The target is an FCP1 homology domain-containing protein from Bacillales, possibly a single domain of a longer chain. Its site is a mixed surface of helices and loops, and the binder is an antibody Fv.

Target sequence: MKLIFLDIDGVLVTSNSLIPSDKYFGHTFDPNCVRKFIEILTATKAKIVISSSWREGRTLTQLQSIFRANGLEDCVIGVTPSFNDETIRGIEIQTYLDAFDDLEGFVIIDDEEEMGELEPFLVVTDFRTGITESVKDDVINRLMMNKQ

Starting Fv: VH: DVQLQESGPSLVKPSQTLSLTCSVTGDSSLRGYGSWIRKFPGNRLEYMGYVMPSGGSSYNPSLKSRISITRDTSKNQYYLDLNSVTTEDTATYYCANRGFAYWGQGTLVTVSA VL: DIVLTQSPATLSVTPGNSVSLSCRASQSISNLLHWYQQKSHESPRLLIKFAFIQSSGIPSRFSGSGSGTDFTLSINSVETEDFGMYFCQQASTPPKTFGGGTKLEIK

Predicted complex (target, then binder):
């Protein structure tokens, strides 16, 4: 299994596309970012674990419905724990990873740079543009890397 | 393959310190951290805490004044110290990785006068 | 602390039949729930992680479902090696906590 730990603000929701949704409380995803994200998912078969603050106060079913409303079906499988203190997001992500003994690979897509020990696995986005062509290519290359 | 093994005394007197060692072999030696869990008579499991590769630790608040979890990366070991034990600390003690995918076989510690 | 309530406390089953074990959380834990098996004189074994993902090497007759507060471990066609204790555990909110367990025994 391959995993993407996914932020939403600055990744799929960008300052270039701040359009309120009529289906949920929040903004719609930037269509340019969604297209590139679909290419990532098609190429890698990765599954999504939400690390975003969007997971706070929402059920997994609600998050899956939000992604479906933006054209992203059957990709979100979970959320990282939220420790509700000033815990670095990397610690929350590592806690999720600790249950895997056979993970093929993972990446983190986030516009924030502080991931502690997980910084080598971070693909950083610009909050204005989110998932660009270069971000997409970097994520695909990392997840499809030869393990020989 | 990862293996964890608990070692230490099987009998401790009240008011003493319970000290256990977890020895780690296999690929996880490069990660250098682990957890302690105990199982009381009657099958109740209690998470005790963990130590990180950095040496930072986190403890169950129910134990925070009595517990210390430390590590020695050169030996691929980490340790449990539980101070001021009582008979209520009688349990089987397990070490495990932080996500509990790998468990030691457990060691029964009896606290008795 | 998050309380996990497992039911039933004991479940008697004839081998070959299917069973479901319940775990209920005192507040939403998303899908951050794990299931463990512990046979007599053995350490716990991780069966299901994150509510529905089988751990490596676990037989396909074990499956998990649920999200939020209500979770189920299902065992299709129980085998004699499946008898023992089953625990759920949450990883959503510190401290990590376990359920009280369900004993699966031969009828």
């Amino acid at each position: 299994m391959k995993l993407i730990f996914l932020d939403i603000d600055g990744v799929l929701v960008t300052s270039n596309s701040l359009i309120p949704s009529d289906k949920y409380f929040g903004h719609t995803f930037d269509p340019n970012c969604v297209r590139k994200f679909i290419e990532i998912l098609t190429a890698t078969k990765a599954k999504i674990v939400i690390s975003s603050s969007w997971r706070e106060g929402r059920t997994l079913t609600q998050l899956q419905s939000i992604f479906r409303a933006n054209g992203l079906e059957d990709c979100v499988i979970g959320v990282t724990p939220s420790f509700n203190d000033e815990t670095i997001r990397g610690i929350e992500i590592q806690t999720y990873l600790d249950a895997f003994d056979d993970l093929e690979g993972f990446v983190i897509i986030d516009d924030e740079e502080e991931m502690g020990e997980l910084e080598p696995f971070l693909v950083v986005t610009d909050f204005r543009t989110g998932i660009t062509e270069s971000v997409k290519d970097d994520v695909i290359n990392r997840l499809m890397m030869n393990k020989q | 393959d990862v293996q964890l093994q608990e070692s230490g005394p099987s009998l401790v007197k009240p008011s003493q310190t319970l000290s256990l060692t977890c020895s780690v072999t296999g690929d996880s030696s490069l990660r250098g951290y682990g957890s302690w869990i105990r199982k009381f008579p009657g099958n109740r499991l209690e998470y005790m805490g963990y130590v990180m590769p950095s040496g930072g630790s986190s403890y169950n608040p129910s134990l925070k004044s009595r517990i210390s979890i430390t590590r020695d990366t050169s030996k691929n070991q980490y340790y449990l110290d539980l101070n001021s034990v009582t008979t209520e600390d009688t349990a089987t003690y397990y070490c495990a990785n932080r996500g509990f995918a790998y468990w030691g076989q457990g060691t029964l510690v009896t606290v008795s006068a | 602390d998050i309380v996990l309530t497992q039911s039933p406390a004991t479940l008697s089953v004839t081998p070959g039949n299917s069973v479901s074990l319940s775990c209920r959380a005192s507040q939403s834990i998303s899908n951050l729930l794990h299931w463990y098996q512990q046979k007599s004189h053995e350490s716990p074994r991780l069966l299901i992680k994150f509510a529905f993902i089988q751990s490596s090497g676990i037989p396909s007759r074990f499956s998990g479902s649920g999200s939020g507060t209500d979770f189920t471990l299902s065992i299709n066609s129980v085998e004699t090696e499946d008898f023992g204790m089953y625990f759920c555990q949450q990883a959503s909110t510190p401290p990590k906590t376990f359920g009280g367990g369900t004993k699966l025994e031969i009828k």

Numbering runs sequentially along each chain. Antibody residues are marked VH or VL, and unmarked residues belong to the target. Every structure and every effect on binding described here is computed, not measured.

In the starting model, the VL loops lie against Leu60, the stretch from Ile77 to Phe83, and a hydrophobic patch formed by Tyr96, Ala99 and Phe100. CDR-H3 meets the neighbouring acidic residues Asp98 and Asp101.

The first variant combines VL L32P with VL A91V and is predicted to diminish binding sharply. VL Leu32, in CDR-L1, packs against Val79 and Pro81, while VL Ala91, in CDR-L3, only grazes Pro81 and Phe83. The variant has no reliable docked arrangement. Proline shortens the side chain and constrains the backbone, which could disturb CDR-L1, but the two mutations cannot be judged separately.

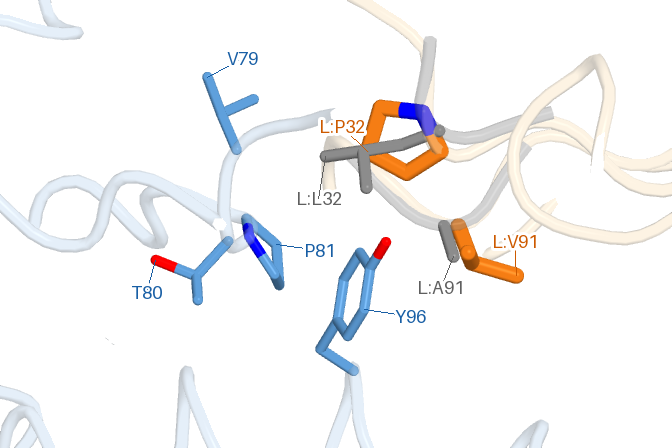
VL L32P and A91V laid onto the earlier design's pose near Val79, Thr80, Pro81 and Tyr96, with old side chains gray, new ones orange and target residues blue. Only one of the repeated predictions is pictured each time, with dashes for its possible hydrogen bonds; the discussion ignores those that don't recur across predictions.

VL F50L ranks far lower than the starting design. The phenylalanine, in CDR-L2, rests on Tyr96, Ala99 and Phe100, and with leucine the complex can no longer be modelled with confidence. Since leucine is also hydrophobic, the patch probably needs the breadth and flat face of a ring.

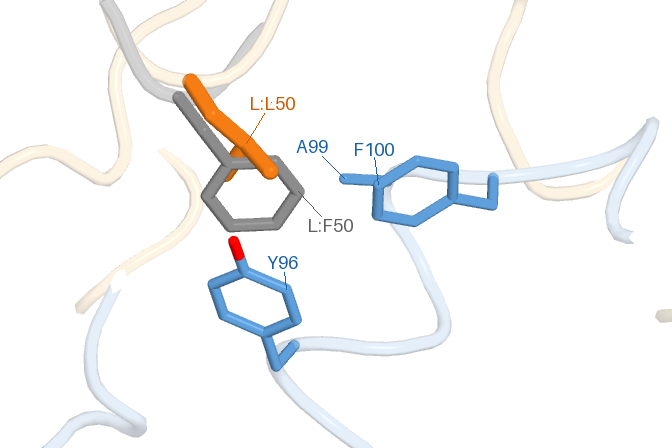
VL F50L beside the target's Tyr96, Ala99 and Phe100.

On its own, VL A91I is predicted to boost binding. Isoleucine keeps alanine's light contact with Pro81 and Phe83 and also brushes Thr95, while VH Tyr102 gains a hydrogen bond to Asp101. The larger side chain may fill spare room and settle the Fv, though such faint contacts explain the gain only in part. This variant becomes the working design.

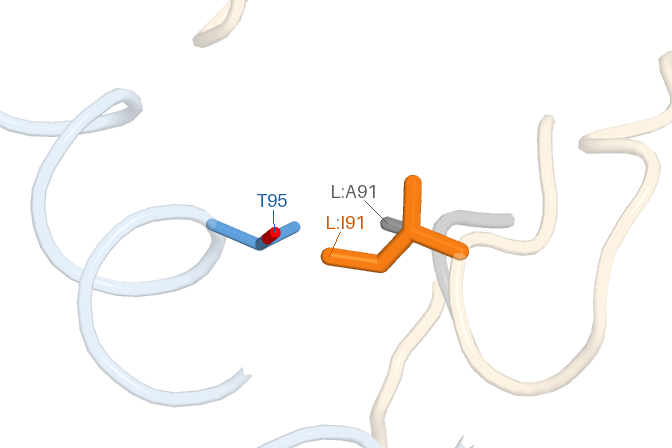
VL A91I with the target's Thr95.

With VL L32K, the variant ranks far below the working design. Leucine lies against Val79, Thr80 and Pro81, whereas the lysine variant finds no convincing placement. Burying a charge against this largely nonpolar stretch is probably costly, and Arg55 nearby would offer it no compensation.

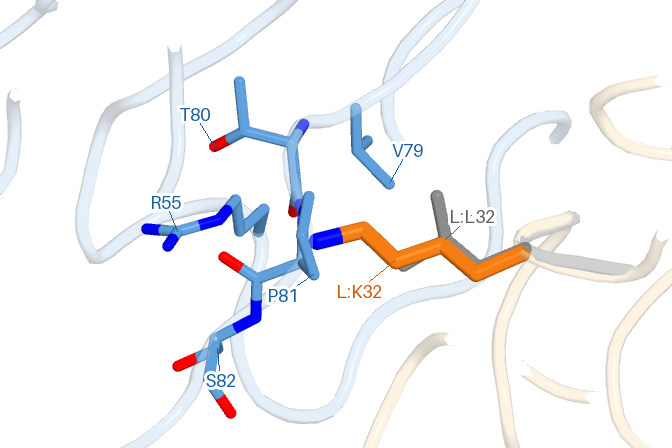
VL L32K laid onto the earlier design's pose, near Arg55 and the stretch from Val79 to Ser82.

Pairing VL N31Y with VL P94L is predicted to diminish binding greatly. VL Asn31 in CDR-L1 packs against Leu60, and VL Pro94 in CDR-L3 against Phe83. The new pose is too uncertain to read contacts from. Tyrosine may crowd the first position, or losing proline may loosen the loop at the second; either could be responsible.

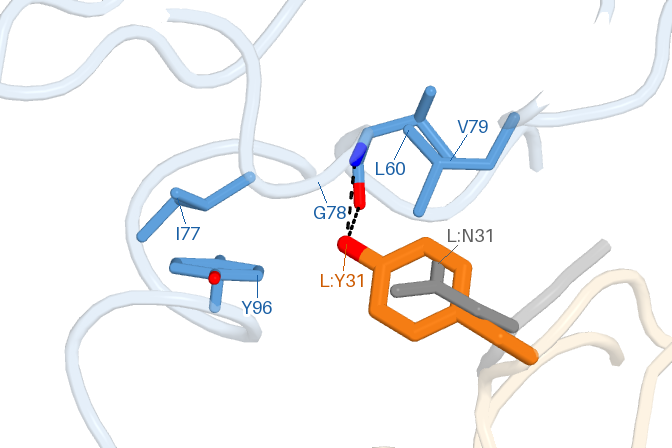
VL N31Y near the target's Leu60, Ile77, Gly78, Val79 and Tyr96.

VH R98D together with VL K96N also ranks much lower. VH Arg98, in CDR-H3, forms a salt bridge with the target's Asp98 and a hydrogen bond to Thr95, while VL Lys96 has no consistent contact with the target. No dependable complex emerges. Placing one carboxylate opposite another is the likelier cause, although the lysine could have an indirect role.

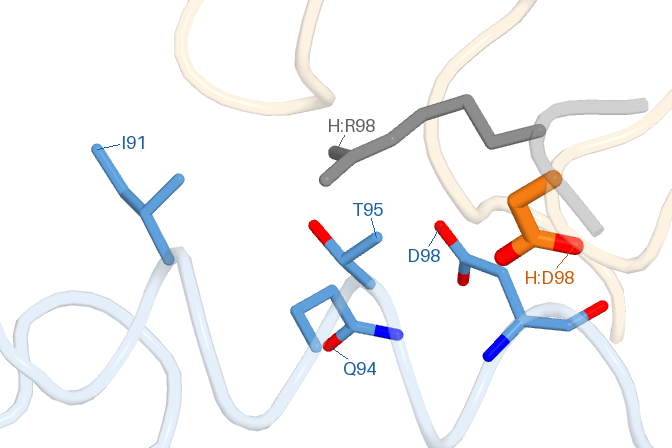
VH R98D laid onto the earlier design's pose, facing the target's Ile91, Gln94, Thr95 and Asp98.

A variant carrying VH R98H and VL L32D is predicted to diminish binding severely. Histidine is shorter than arginine and mostly neutral, so it is a poor substitute opposite Asp98. Aspartate, meanwhile, puts a charge where leucine covered Val79, Thr80 and Pro81. The docking is again unreliable, and either mutation might be enough to account for that.

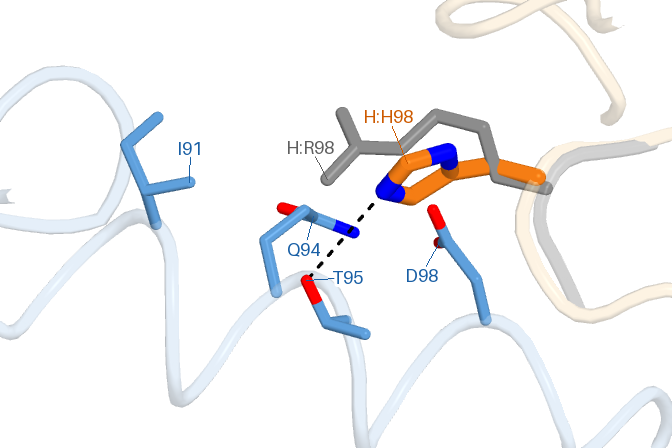
VH R98H with the target's Ile91, Gln94, Thr95 and Asp98.

VL S30Q with VL I53M ranks higher than the working design. In CDR-L1, serine only skims Arg58, Leu60 and Val79, but the longer glutamine hydrogen-bonds to the backbone of Arg55 and Arg58 and packs against Val79. In CDR-L2, isoleucine sits at the fringe of Ile77 and Tyr96, whereas the flexible methionine settles onto Ile77 and Phe100. Both seem to close gaps with suitable chemistry, so the credit cannot be divided. Both are carried forward.

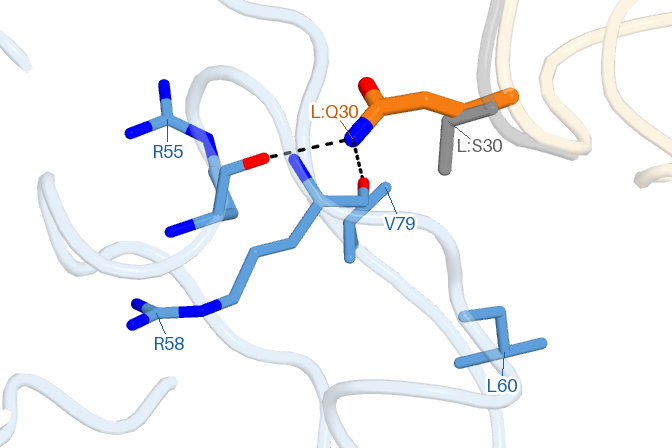
VL S30Q beside the target's Arg55, Arg58, Leu60 and Val79.

Combining VH F100K and VL S92I gives a variant that ranks far lower. VH Phe100, in CDR-H3, makes no lasting target contact, and VL Ser92, in CDR-L3, only grazes Pro81, Ser82 and Phe83. The variant cannot be placed with confidence, and lost contacts do not explain why. Lysine might disrupt packing inside the Fv, or the branched isoleucine might fit badly against the target loop.

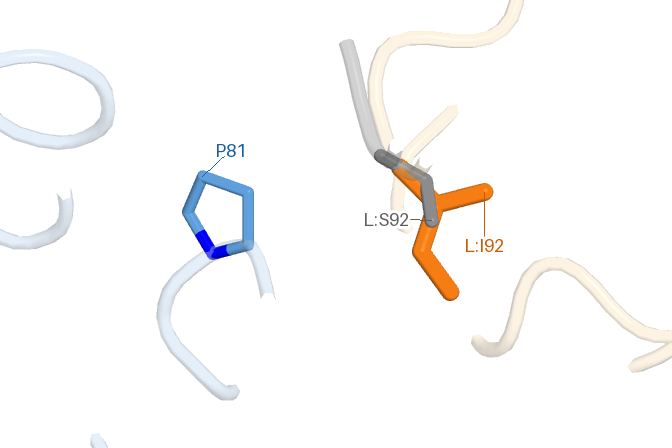
VL S92I next to the target's Pro81.

VH F100W plus VL L32F is predicted to diminish binding markedly. The tryptophan just reaches Asp98, and the phenylalanine touches Thr80 as well as leucine's partners, Val79 and Pro81. However, VL Gln30 loses its hydrogen bonds to the Arg55 and Arg58 backbone and its packing on Val79. Added bulk at one or both positions may shift CDR-L1 off its hold.

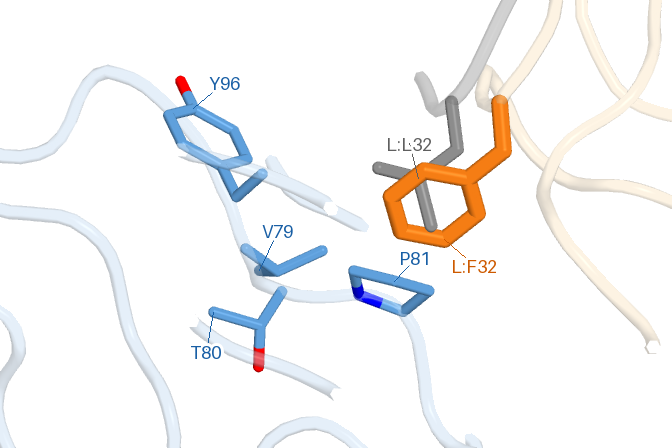
VL L32F against the target's Val79, Thr80, Pro81 and Tyr96.

The pair VH Y33S and VL S92N is predicted to boost binding. In CDR-H1, serine gives up the tyrosine's packing against Gln94 and makes no steady contact of its own. In CDR-L3, asparagine turns a glancing approach into a hydrogen bond with the Ser82 backbone, and VL Gln30 adds one to the backbone of Leu60. An amide suits exposed main chain, but removing the tyrosine could also help the Fv seat itself. Both mutations join the working design.

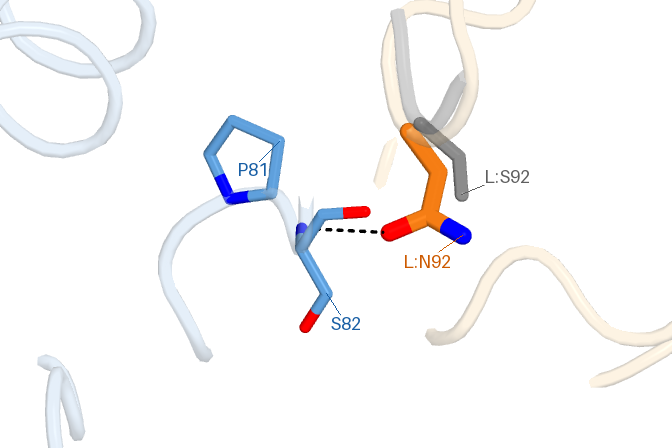
VL S92N beside the target's Pro81 and Ser82.

VL M53Y ranks much lower. Tyrosine trades methionine's packing on Ile77 and Phe100 for a hydrogen bond to the Ile77 backbone. At the same time, VL Asn31 loses its own bond to that backbone, and VL Asn92 loses its bond to Ser82. The rigid ring appears to win one polar contact by displacing a better arrangement.

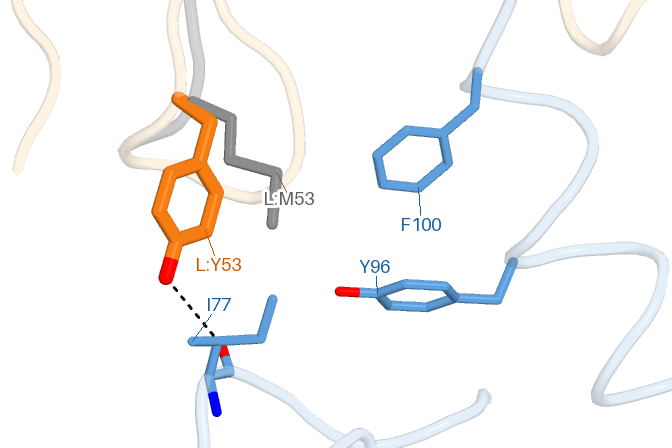
VL M53Y near the target's Ile77, Tyr96 and Phe100.

VH L30T leaves predicted binding essentially unchanged. Neither leucine nor threonine at this CDR-H1 position engages the target, which fits the neutral result. Elsewhere, the framework residue VL Lys49 stops packing on Phe100, at no evident cost. The working design keeps its leucine.

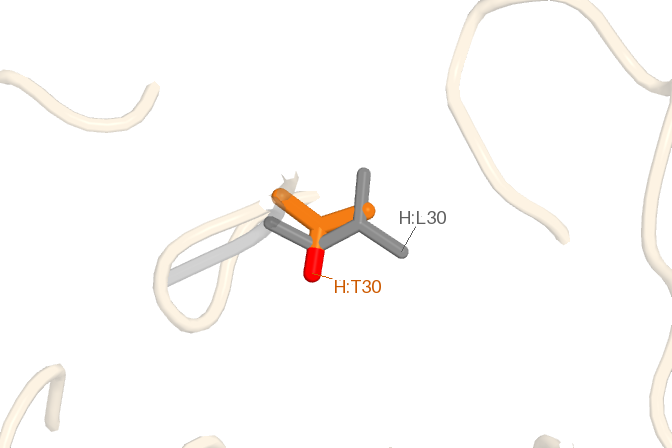
VH L30T, with no target residue close enough to be drawn.

VL S55H ranks about level with the working design. Histidine reaches from CDR-L2 to pack against Asp101, where serine had no stable contact. New hydrogen bonds join VH Asn97 to the Asp98 backbone and VL Ser56 to Asp101, but those from VH Ser54 to Glu117, VH Tyr102 to Asp101 and VL Asn92 to Ser82 disappear. Gains and losses seem to cancel, and the mutation is not kept.

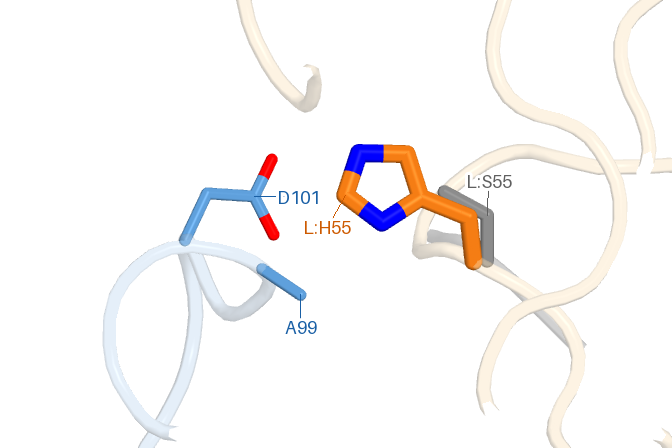
VL S55H beside the target's Ala99 and Asp101.

The best design overall therefore carries VH Y33S and VL S30Q, I53M, A91I and S92N. It ranks far higher than the start, and its interface is modelled with confidence.

Final Fv: VH: DVQLQESGPSLVKPSQTLSLTCSVTGDSSLRGSGSWIRKFPGNRLEYMGYVMPSGGSSYNPSLKSRISITRDTSKNQYYLDLNSVTTEDTATYYCANRGFAYWGQGTLVTVSA VL: DIVLTQSPATLSVTPGNSVSLSCRASQSIQNLLHWYQQKSHESPRLLIKFAFMQSSGIPSRFSGSGSGTDFTLSINSVETEDFGMYFCQQINTPPKTFGGGTKLEIK

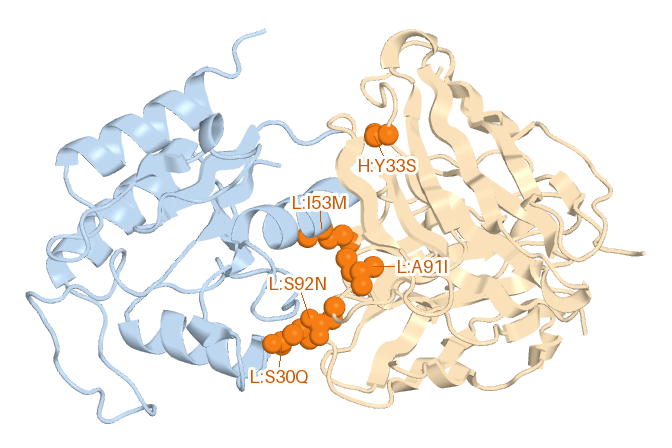
The whole final complex, with the target pale blue, the Fv pale orange and the side chains that differ from the start as orange spheres.

The predictions favor a binder that covers this target's hydrophobic surface with closely fitting side chains, mostly from VL. That means phenylalanine at VL 50 over Tyr96, Ala99 and Phe100, leucine at VL 32 against Pro81, and a flexible methionine at VL 53 on Ile77 and Phe100. Isoleucine is preferred to alanine at VL 91, and VL Pro94 supplies the contact with Phe83.

Around this surface, the models favor amides that reach exposed backbone: VL Gln30 to Arg55, Arg58 and Leu60, VL Asn31 to Ile77, and VL Asn92 to Ser82. On the acidic side, VH Arg98 pairs with Asp98, VH Tyr102 with Asp101 and VH Ser54 with Glu117. The evidence for VL 30, 31, 92 and 94 and for VH 98 comes from paired mutations, so it is less certain.

The clearest things to avoid are a positive charge at VL 32, leucine in place of the ring at VL 50, and tyrosine at VL 53. Removing the positive charge opposite Asp98 or enlarging VH Phe100 and VL Leu32 together also looks unfavorable. A new contact is expected to help most when it leaves the existing backbone hydrogen bonds intact.